The target was a sulfurtransferase from Thermoactinomycetaceae.

Target sequence: MIENQAKYHISAEEFAQKFQKRELGHAQLIDVREPEEWEVYHLRDSQLIPLASLPTCVSKLDPKKPIYLFCAHGIRSLHAANFLLSQGFKDVINVDGGLAEVSIYLEENGEK

Starting minibinder: SRIRSAKITRQDFIEIARFYLEYGVDEAGGRQVAQNMIPRDDPRFAALVEEFMEIFRAELAKRQ

None of these binders was made or assayed, so every structure and outcome here is a prediction.

In round 1, the binder mutation Ile16 to Phe left predicted potency about level with that of the starting design, which remained the incumbent. Ile16, on the binder's first helix, lay against the target's His79. The larger ring also reached the target's Leu51, Ile75 and Arg76, but the binder's Glu15 lost its packing against Arg76. There seemed to be room for a bigger hydrophobic group, without much reward for filling it.

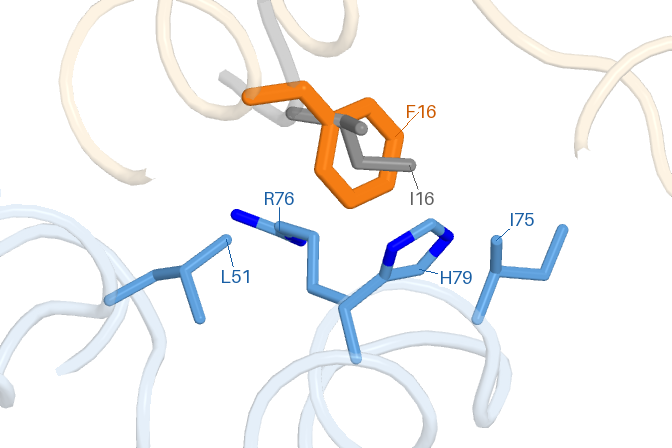
Ile16 to Phe, with the old side chain in gray, the new one in orange, and target Leu51, Ile75, Arg76 and His79 in blue. Only one of the repeated predictions is pictured each time, with dashes for its possible hydrogen bonds; only those that persist from model to model count as bonds in the text.

When Phe19 to Tyr was introduced in round 2, the predicted complex was weaker. Phe19, a turn further along the helix, sat on a nonpolar patch formed by the target's Leu51, Pro55 and Phe83. A hydroxyl might be costly to bury there, but the variant could not be placed reliably enough to tell.

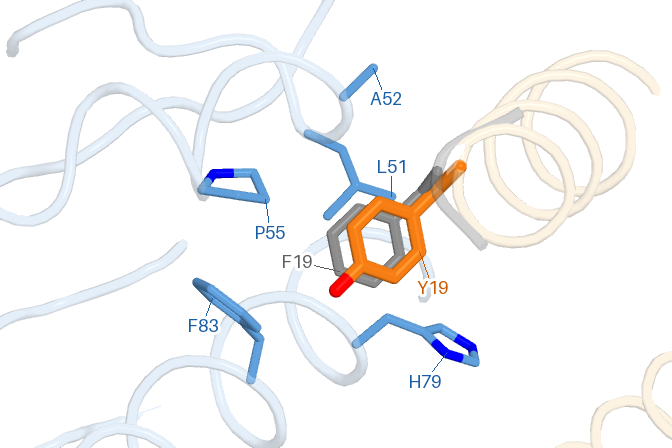
Phe19 to Tyr, with target Leu51, Ala52, Pro55, His79 and Phe83.

Round 3 combined Tyr20 to Phe with Met37 to Arg, and the modelled interface was far worse than the incumbent's. Tyr20 on the first helix and Met37 on the second had both pressed against the target's His79, and the tyrosine also hydrogen-bonded to it. Removing that hydroxyl and bringing in a positive charge could each have hurt, but the binding mode was uncertain and the effects could not be separated.

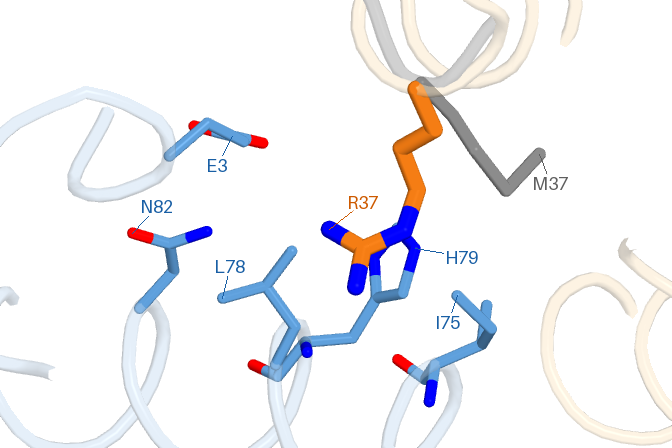
Met37 to Arg, with the variant laid onto the earlier pose, near target Glu3, Ile75, Leu78, His79 and Asn82.

Ser1 to Asn, in round 4, had no appreciable consequence for predicted complex formation. Neither side chain, at the tip of the binder's N-terminal loop, kept a persistent contact with the target in this comparison.

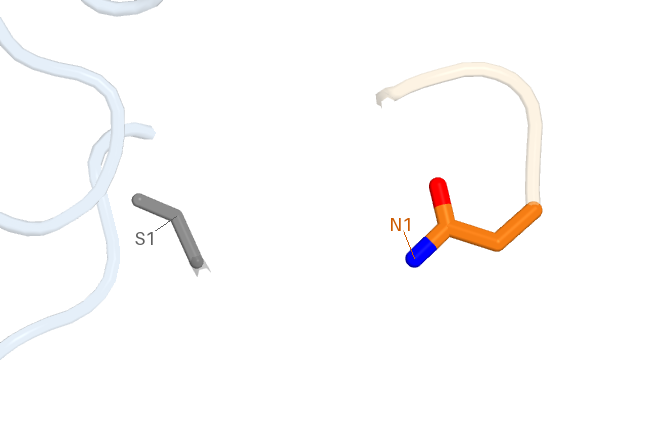
Ser1 to Asn, with the old binder laid onto the new pose and no target residue near enough to draw.

Modelling in round 5 suggested that, with Tyr23 to Leu, the binder gained a great deal of affinity, and this variant became the incumbent. Near the end of the first helix, the tyrosine had touched only the target's Phe83, whereas leucine engaged Pro55 as well. The binder's Phe19 now reached the target's His79, and its Glu22 reached Pro55. Probably the compact, branched side chain fitted this nonpolar surface better and let the neighbouring residues settle.

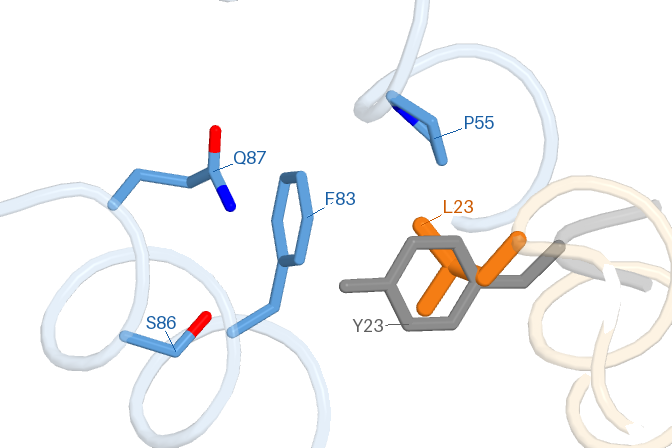
Tyr23 to Leu, with target Pro55, Phe83, Ser86 and Gln87.

In round 6, Tyr20 to Phe together with Glu22 to Asp was predicted to render the binder less potent than the incumbent. Phe20 still lay against the target's His79 but could not hydrogen-bond to it, and the shorter Asp22 fell away from the target's Pro55. The binder shifted, bringing its Lys7 onto the target's His73 and drawing its Phe19 off Ala52 and His79. Either mutation could have been responsible.

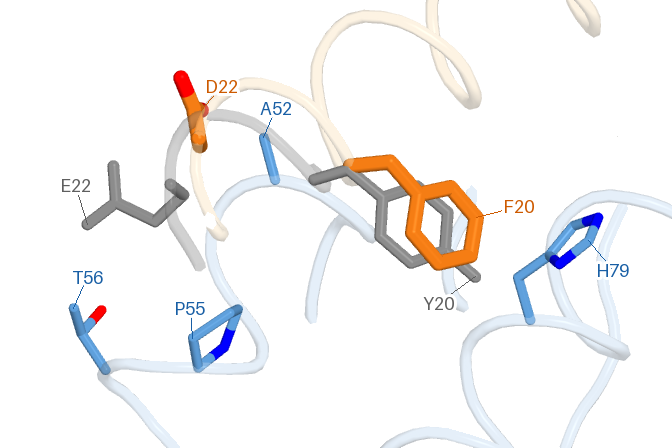
Tyr20 to Phe and Glu22 to Asp, with target Ala52, Pro55, Thr56 and His79.

With Arg4 to Leu and Tyr20 to Met in round 7, the computed complex was weaker. Binder position 4, in the N-terminal loop, had no lasting contact before or after. Met20 only grazed the target's His79, the hydrogen bond was gone, and the binder's Met37 left that histidine too. This pointed toward position 20, although the paired change could not prove it.

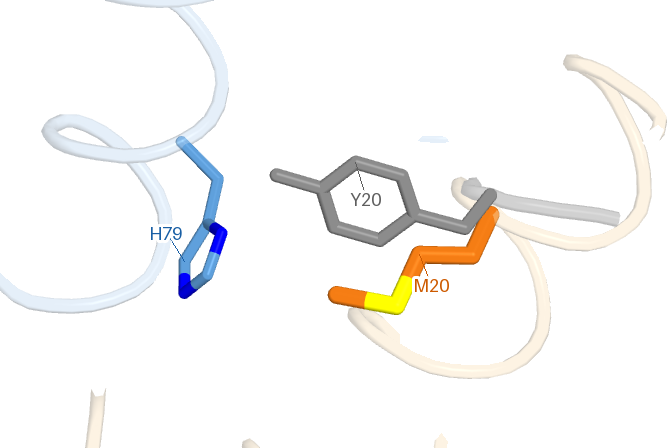
Tyr20 to Met, with target His79.

For Met37 to His, in round 8, the predicted interface was worse than the incumbent's. Histidine kept methionine's packing against the target's His79 and even added a hydrogen bond, so the contacts did not explain the loss. Perhaps the new bond failed to repay the cost of stripping water from a polar ring.

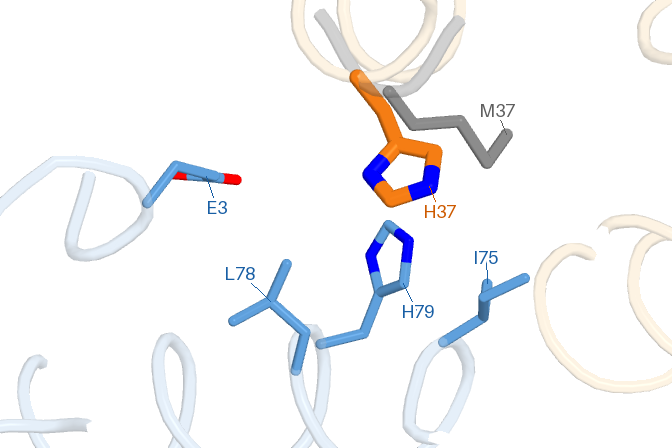
Met37 to His, with target Glu3, Ile75, Leu78 and His79.

Round 9 brought Phe19 to Tyr again, now alongside Leu23, and the consequence was a large loss in predicted binding. Tyrosine retained the target's Leu51, Ala52 and Pro55 but gave up His79 and Phe83. The binder's Glu22 also came off Pro55, and its Leu23 off Phe83. Accommodating the hydroxyl apparently disturbed this whole stretch of helix.

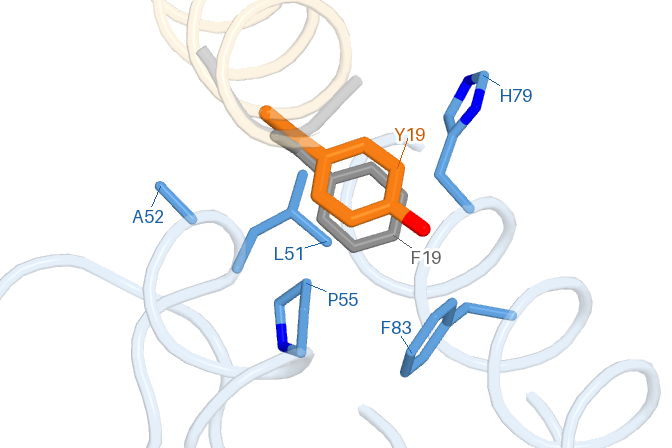
Phe19 to Tyr, beside target Leu51, Ala52, Pro55, His79 and Phe83.

In round 10, modelling suggested that with Arg4 to Asp the binder gained affinity, and the mutation was carried forward with Leu23. Arginine had found no regular partner, while aspartate brushed the target's Ile75, and the binder's Lys7 came to rest on the target's His73. Reversing the charge may have helped position the loop, but such light contacts were only a partial explanation.

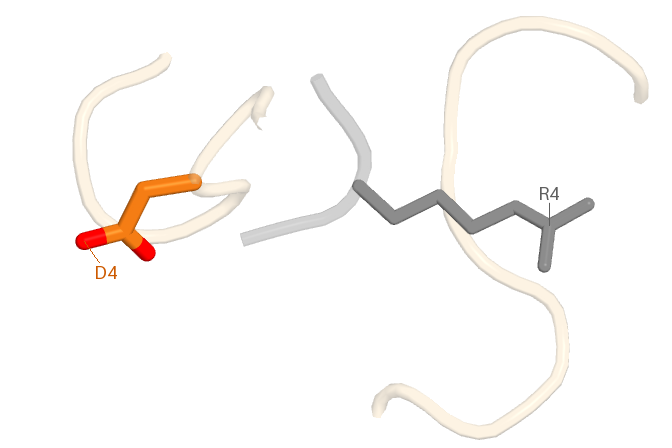
Arg4 to Asp, with the old binder laid onto the new pose and no target residue near enough to draw.

Leu23 to Ser, in round 11, was predicted to make the binder far less potent. Leucine had bridged the target's Pro55 and Phe83, whereas the small, polar serine just skimmed Pro55. Taken with the original tyrosine, this suggested that the site favored a medium-sized hydrophobic group, and that merely removing bulk was not enough.

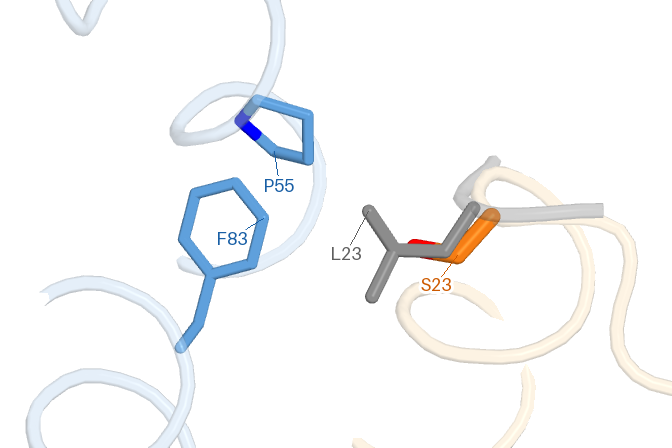
Leu23 to Ser, with target Pro55 and Phe83.

When Ile3 to Trp and Tyr20 to Asn were introduced in round 12, the modelled complex was much weaker. In the binder's loop, Ile3 had rested on the target's Ile75 and Leu78, and the bulky tryptophan kept only Ile75. Asn20, though able to form hydrogen bonds, was presumably too short to reach the target's His79. A new salt bridge from the binder's Lys7 to the target's Glu101 evidently did not offset these combined losses.

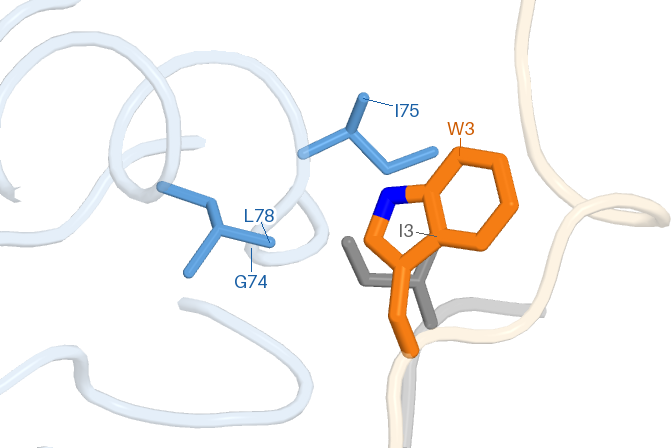
Ile3 to Trp, with target Gly74, Ile75 and Leu78.

Glu22 to Val, in round 13, gave a predicted interface about equal to the incumbent's and was not kept. Both side chains leaned on the target's Pro55, which suggested that this contact depended on their carbon atoms more than on charge.

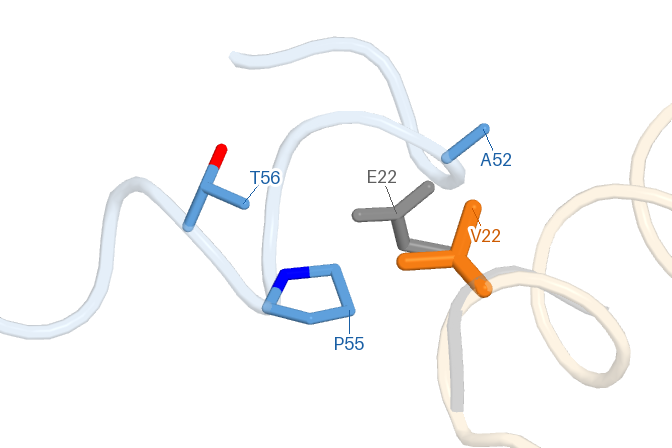
Glu22 to Val, with target Ala52, Pro55 and Thr56.

Round 14 put Phe19 to Tyr into the Asp4 background, with a large loss in predicted binding as the result. As in round 9, the ring left the target's His79 and Phe83, while the binder's Glu22 lost Pro55 and its Leu23 lost Phe83. The altered loop had apparently done nothing to make the hydroxyl acceptable.

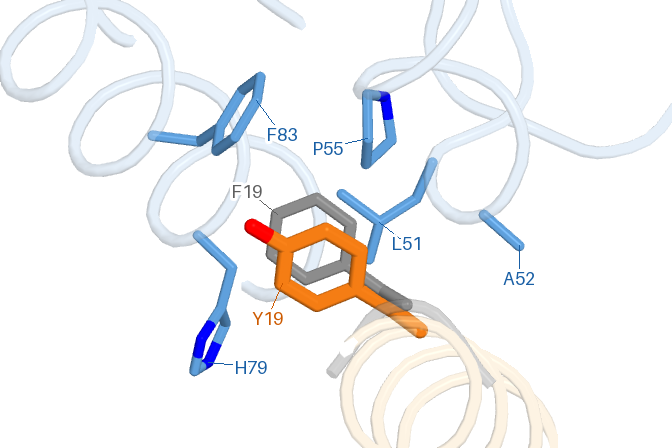
Phe19 to Tyr, shown against target Leu51, Ala52, Pro55, His79 and Phe83.

Modelling in round 15 suggested that, with Lys7 to Ser and Glu15 to Arg, the binder lost affinity. Ser7 preserved the loop's contact with the target's His73. Glu15, on the first helix, had formed a salt bridge with the target's Arg76 while lying close to the target's acidic Glu34 and Glu37. Arginine relieved that repulsion and paired with Glu34, but forfeited the bridge to Arg76. That bridge may have been the more valuable one, although losing the lysine could also have mattered.

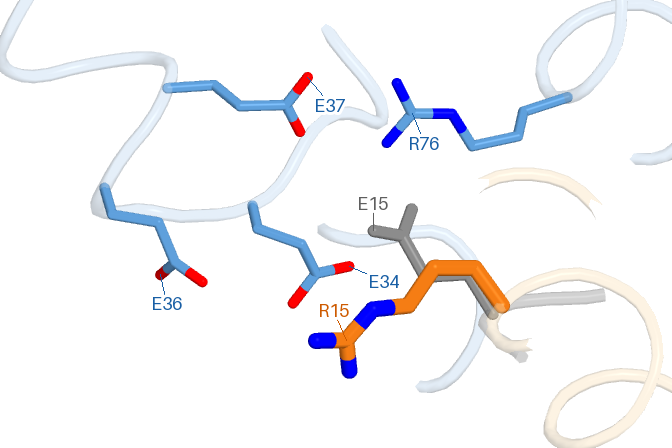
Glu15 to Arg, with target Glu34, Glu36, Glu37 and Arg76.

In round 16, Gln11 to Arg with Glu15 to Asp was predicted to render the binder more potent, and both mutations joined the incumbent. Gln11, early in the first helix, had made no consistent contact. Arg11 lay against the target's Glu34 and Arg76, despite sharing the latter's charge. Asp15 kept the salt bridge to Arg76, still near the target's Glu34 and Glu37, and the binder's Asp12 gained packing against Arg76. The pair plausibly suited this patch of mixed charges, but neither mutation was tested alone.

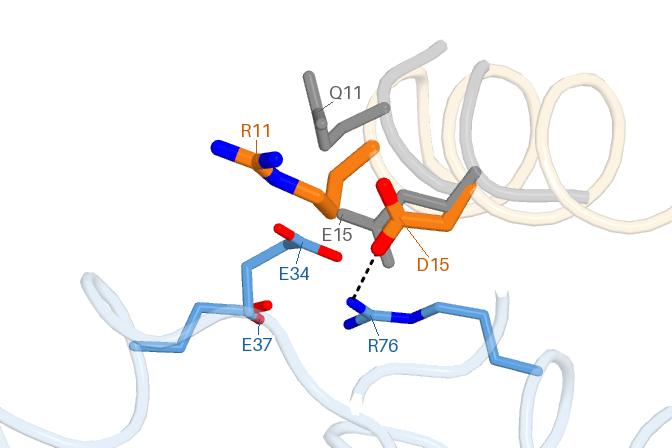
Gln11 to Arg and Glu15 to Asp, with target Glu34, Glu37 and Arg76.

With Phe19 to Asp in round 17, the predicted complex was far weaker. Phenylalanine had contacted the target's Leu51, Ala52, Pro55, His79 and Phe83, and no dependable arrangement emerged for the variant. A short carboxylate would be expected to surrender that packing and put a charge on a largely nonpolar surface.

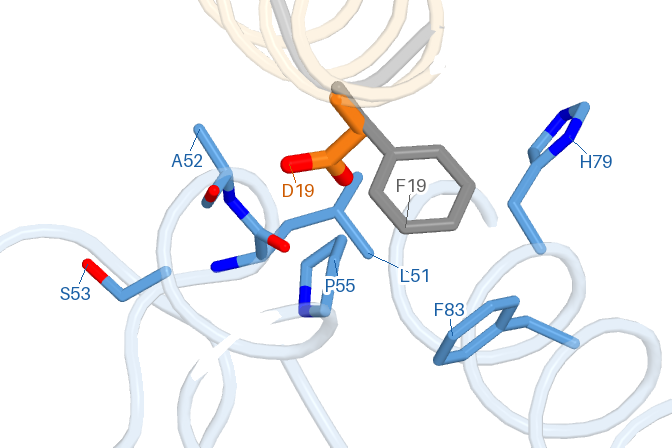
Phe19 to Asp, with the variant laid onto the earlier pose, near target Leu51, Ala52, Ser53, Pro55, His79 and Phe83.

For Arg18 to Lys, in round 18, the computed interface was about as good as that of the incumbent, which stayed in place. Either basic side chain made only glancing contact from the first helix to the target's Ala52. The binder's Arg2 gained packing on the target's Glu3 and a hydrogen bond to its backbone, without evident benefit.

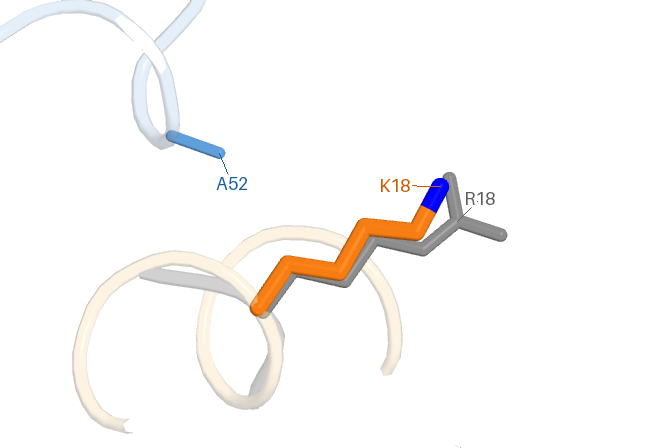
Arg18 to Lys, with target Ala52.

Phe19 to Leu, in round 19, made little difference to predicted complex formation, and phenylalanine was retained. Leucine held on to the target's Leu51, Pro55 and His79 but not Ala52 or Phe83, while the binder's Asp15 picked up Leu51. Set beside tyrosine and aspartate, this suggested that being nonpolar mattered more here than being aromatic.

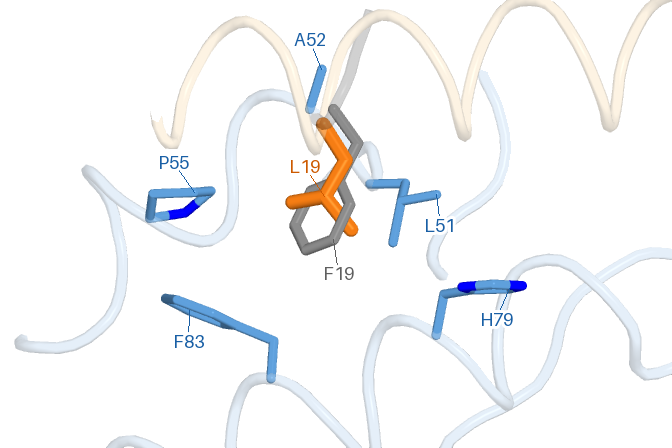
Phe19 to Leu, with target Leu51, Ala52, Pro55, His79 and Phe83.

The best design overall was therefore that of round 16, carrying Arg4 to Asp, Gln11 to Arg, Glu15 to Asp and Tyr23 to Leu. Its interface was modelled with confidence, and its predicted binding ranked far above that of the starting design.

Final sequence: SRIDSAKITRRDFIDIARFYLELGVDEAGGRQVAQNMIPRDDPRFAALVEEFMEIFRAELAKRQ

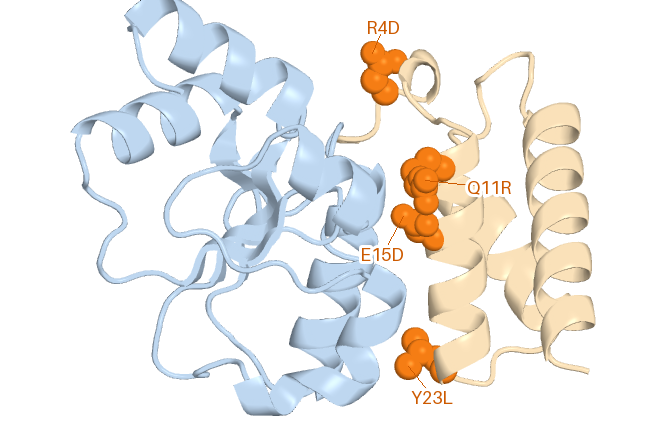
The final complex, with the target in pale blue, the binder in pale orange and the side chains that differ from the start as orange spheres.

The predictions favored a binder whose first helix laid nonpolar side chains on the target's Leu51, Pro55 and Phe83. That meant phenylalanine or leucine at binder position 19 and leucine at 23, while position 22 accepted glutamate or valine. Tyrosine at 19 or 23, aspartate at 19 and serine at 23 were choices to avoid. Around the target's His79, they favored isoleucine or phenylalanine at binder position 16, methionine at 37 and tyrosine at 20, which supplied both packing and a hydrogen bond. Every variant lacking that tyrosine fared worse, though each carried a second mutation.

At the charged end of the interface, the predictions favored acidic residues at binder positions 12 and 15 facing the target's Arg76, best with Arg11 and Asp15 together. In the binder's loop, they favored aspartate at position 4, with Ile3 and Ile8 left in place against the target's Ile75. An extra contact, hydrogen bond or salt bridge was not in itself a sign of better predicted binding, least of all when existing contacts with the target's Arg76, His79 or Phe83 were given up.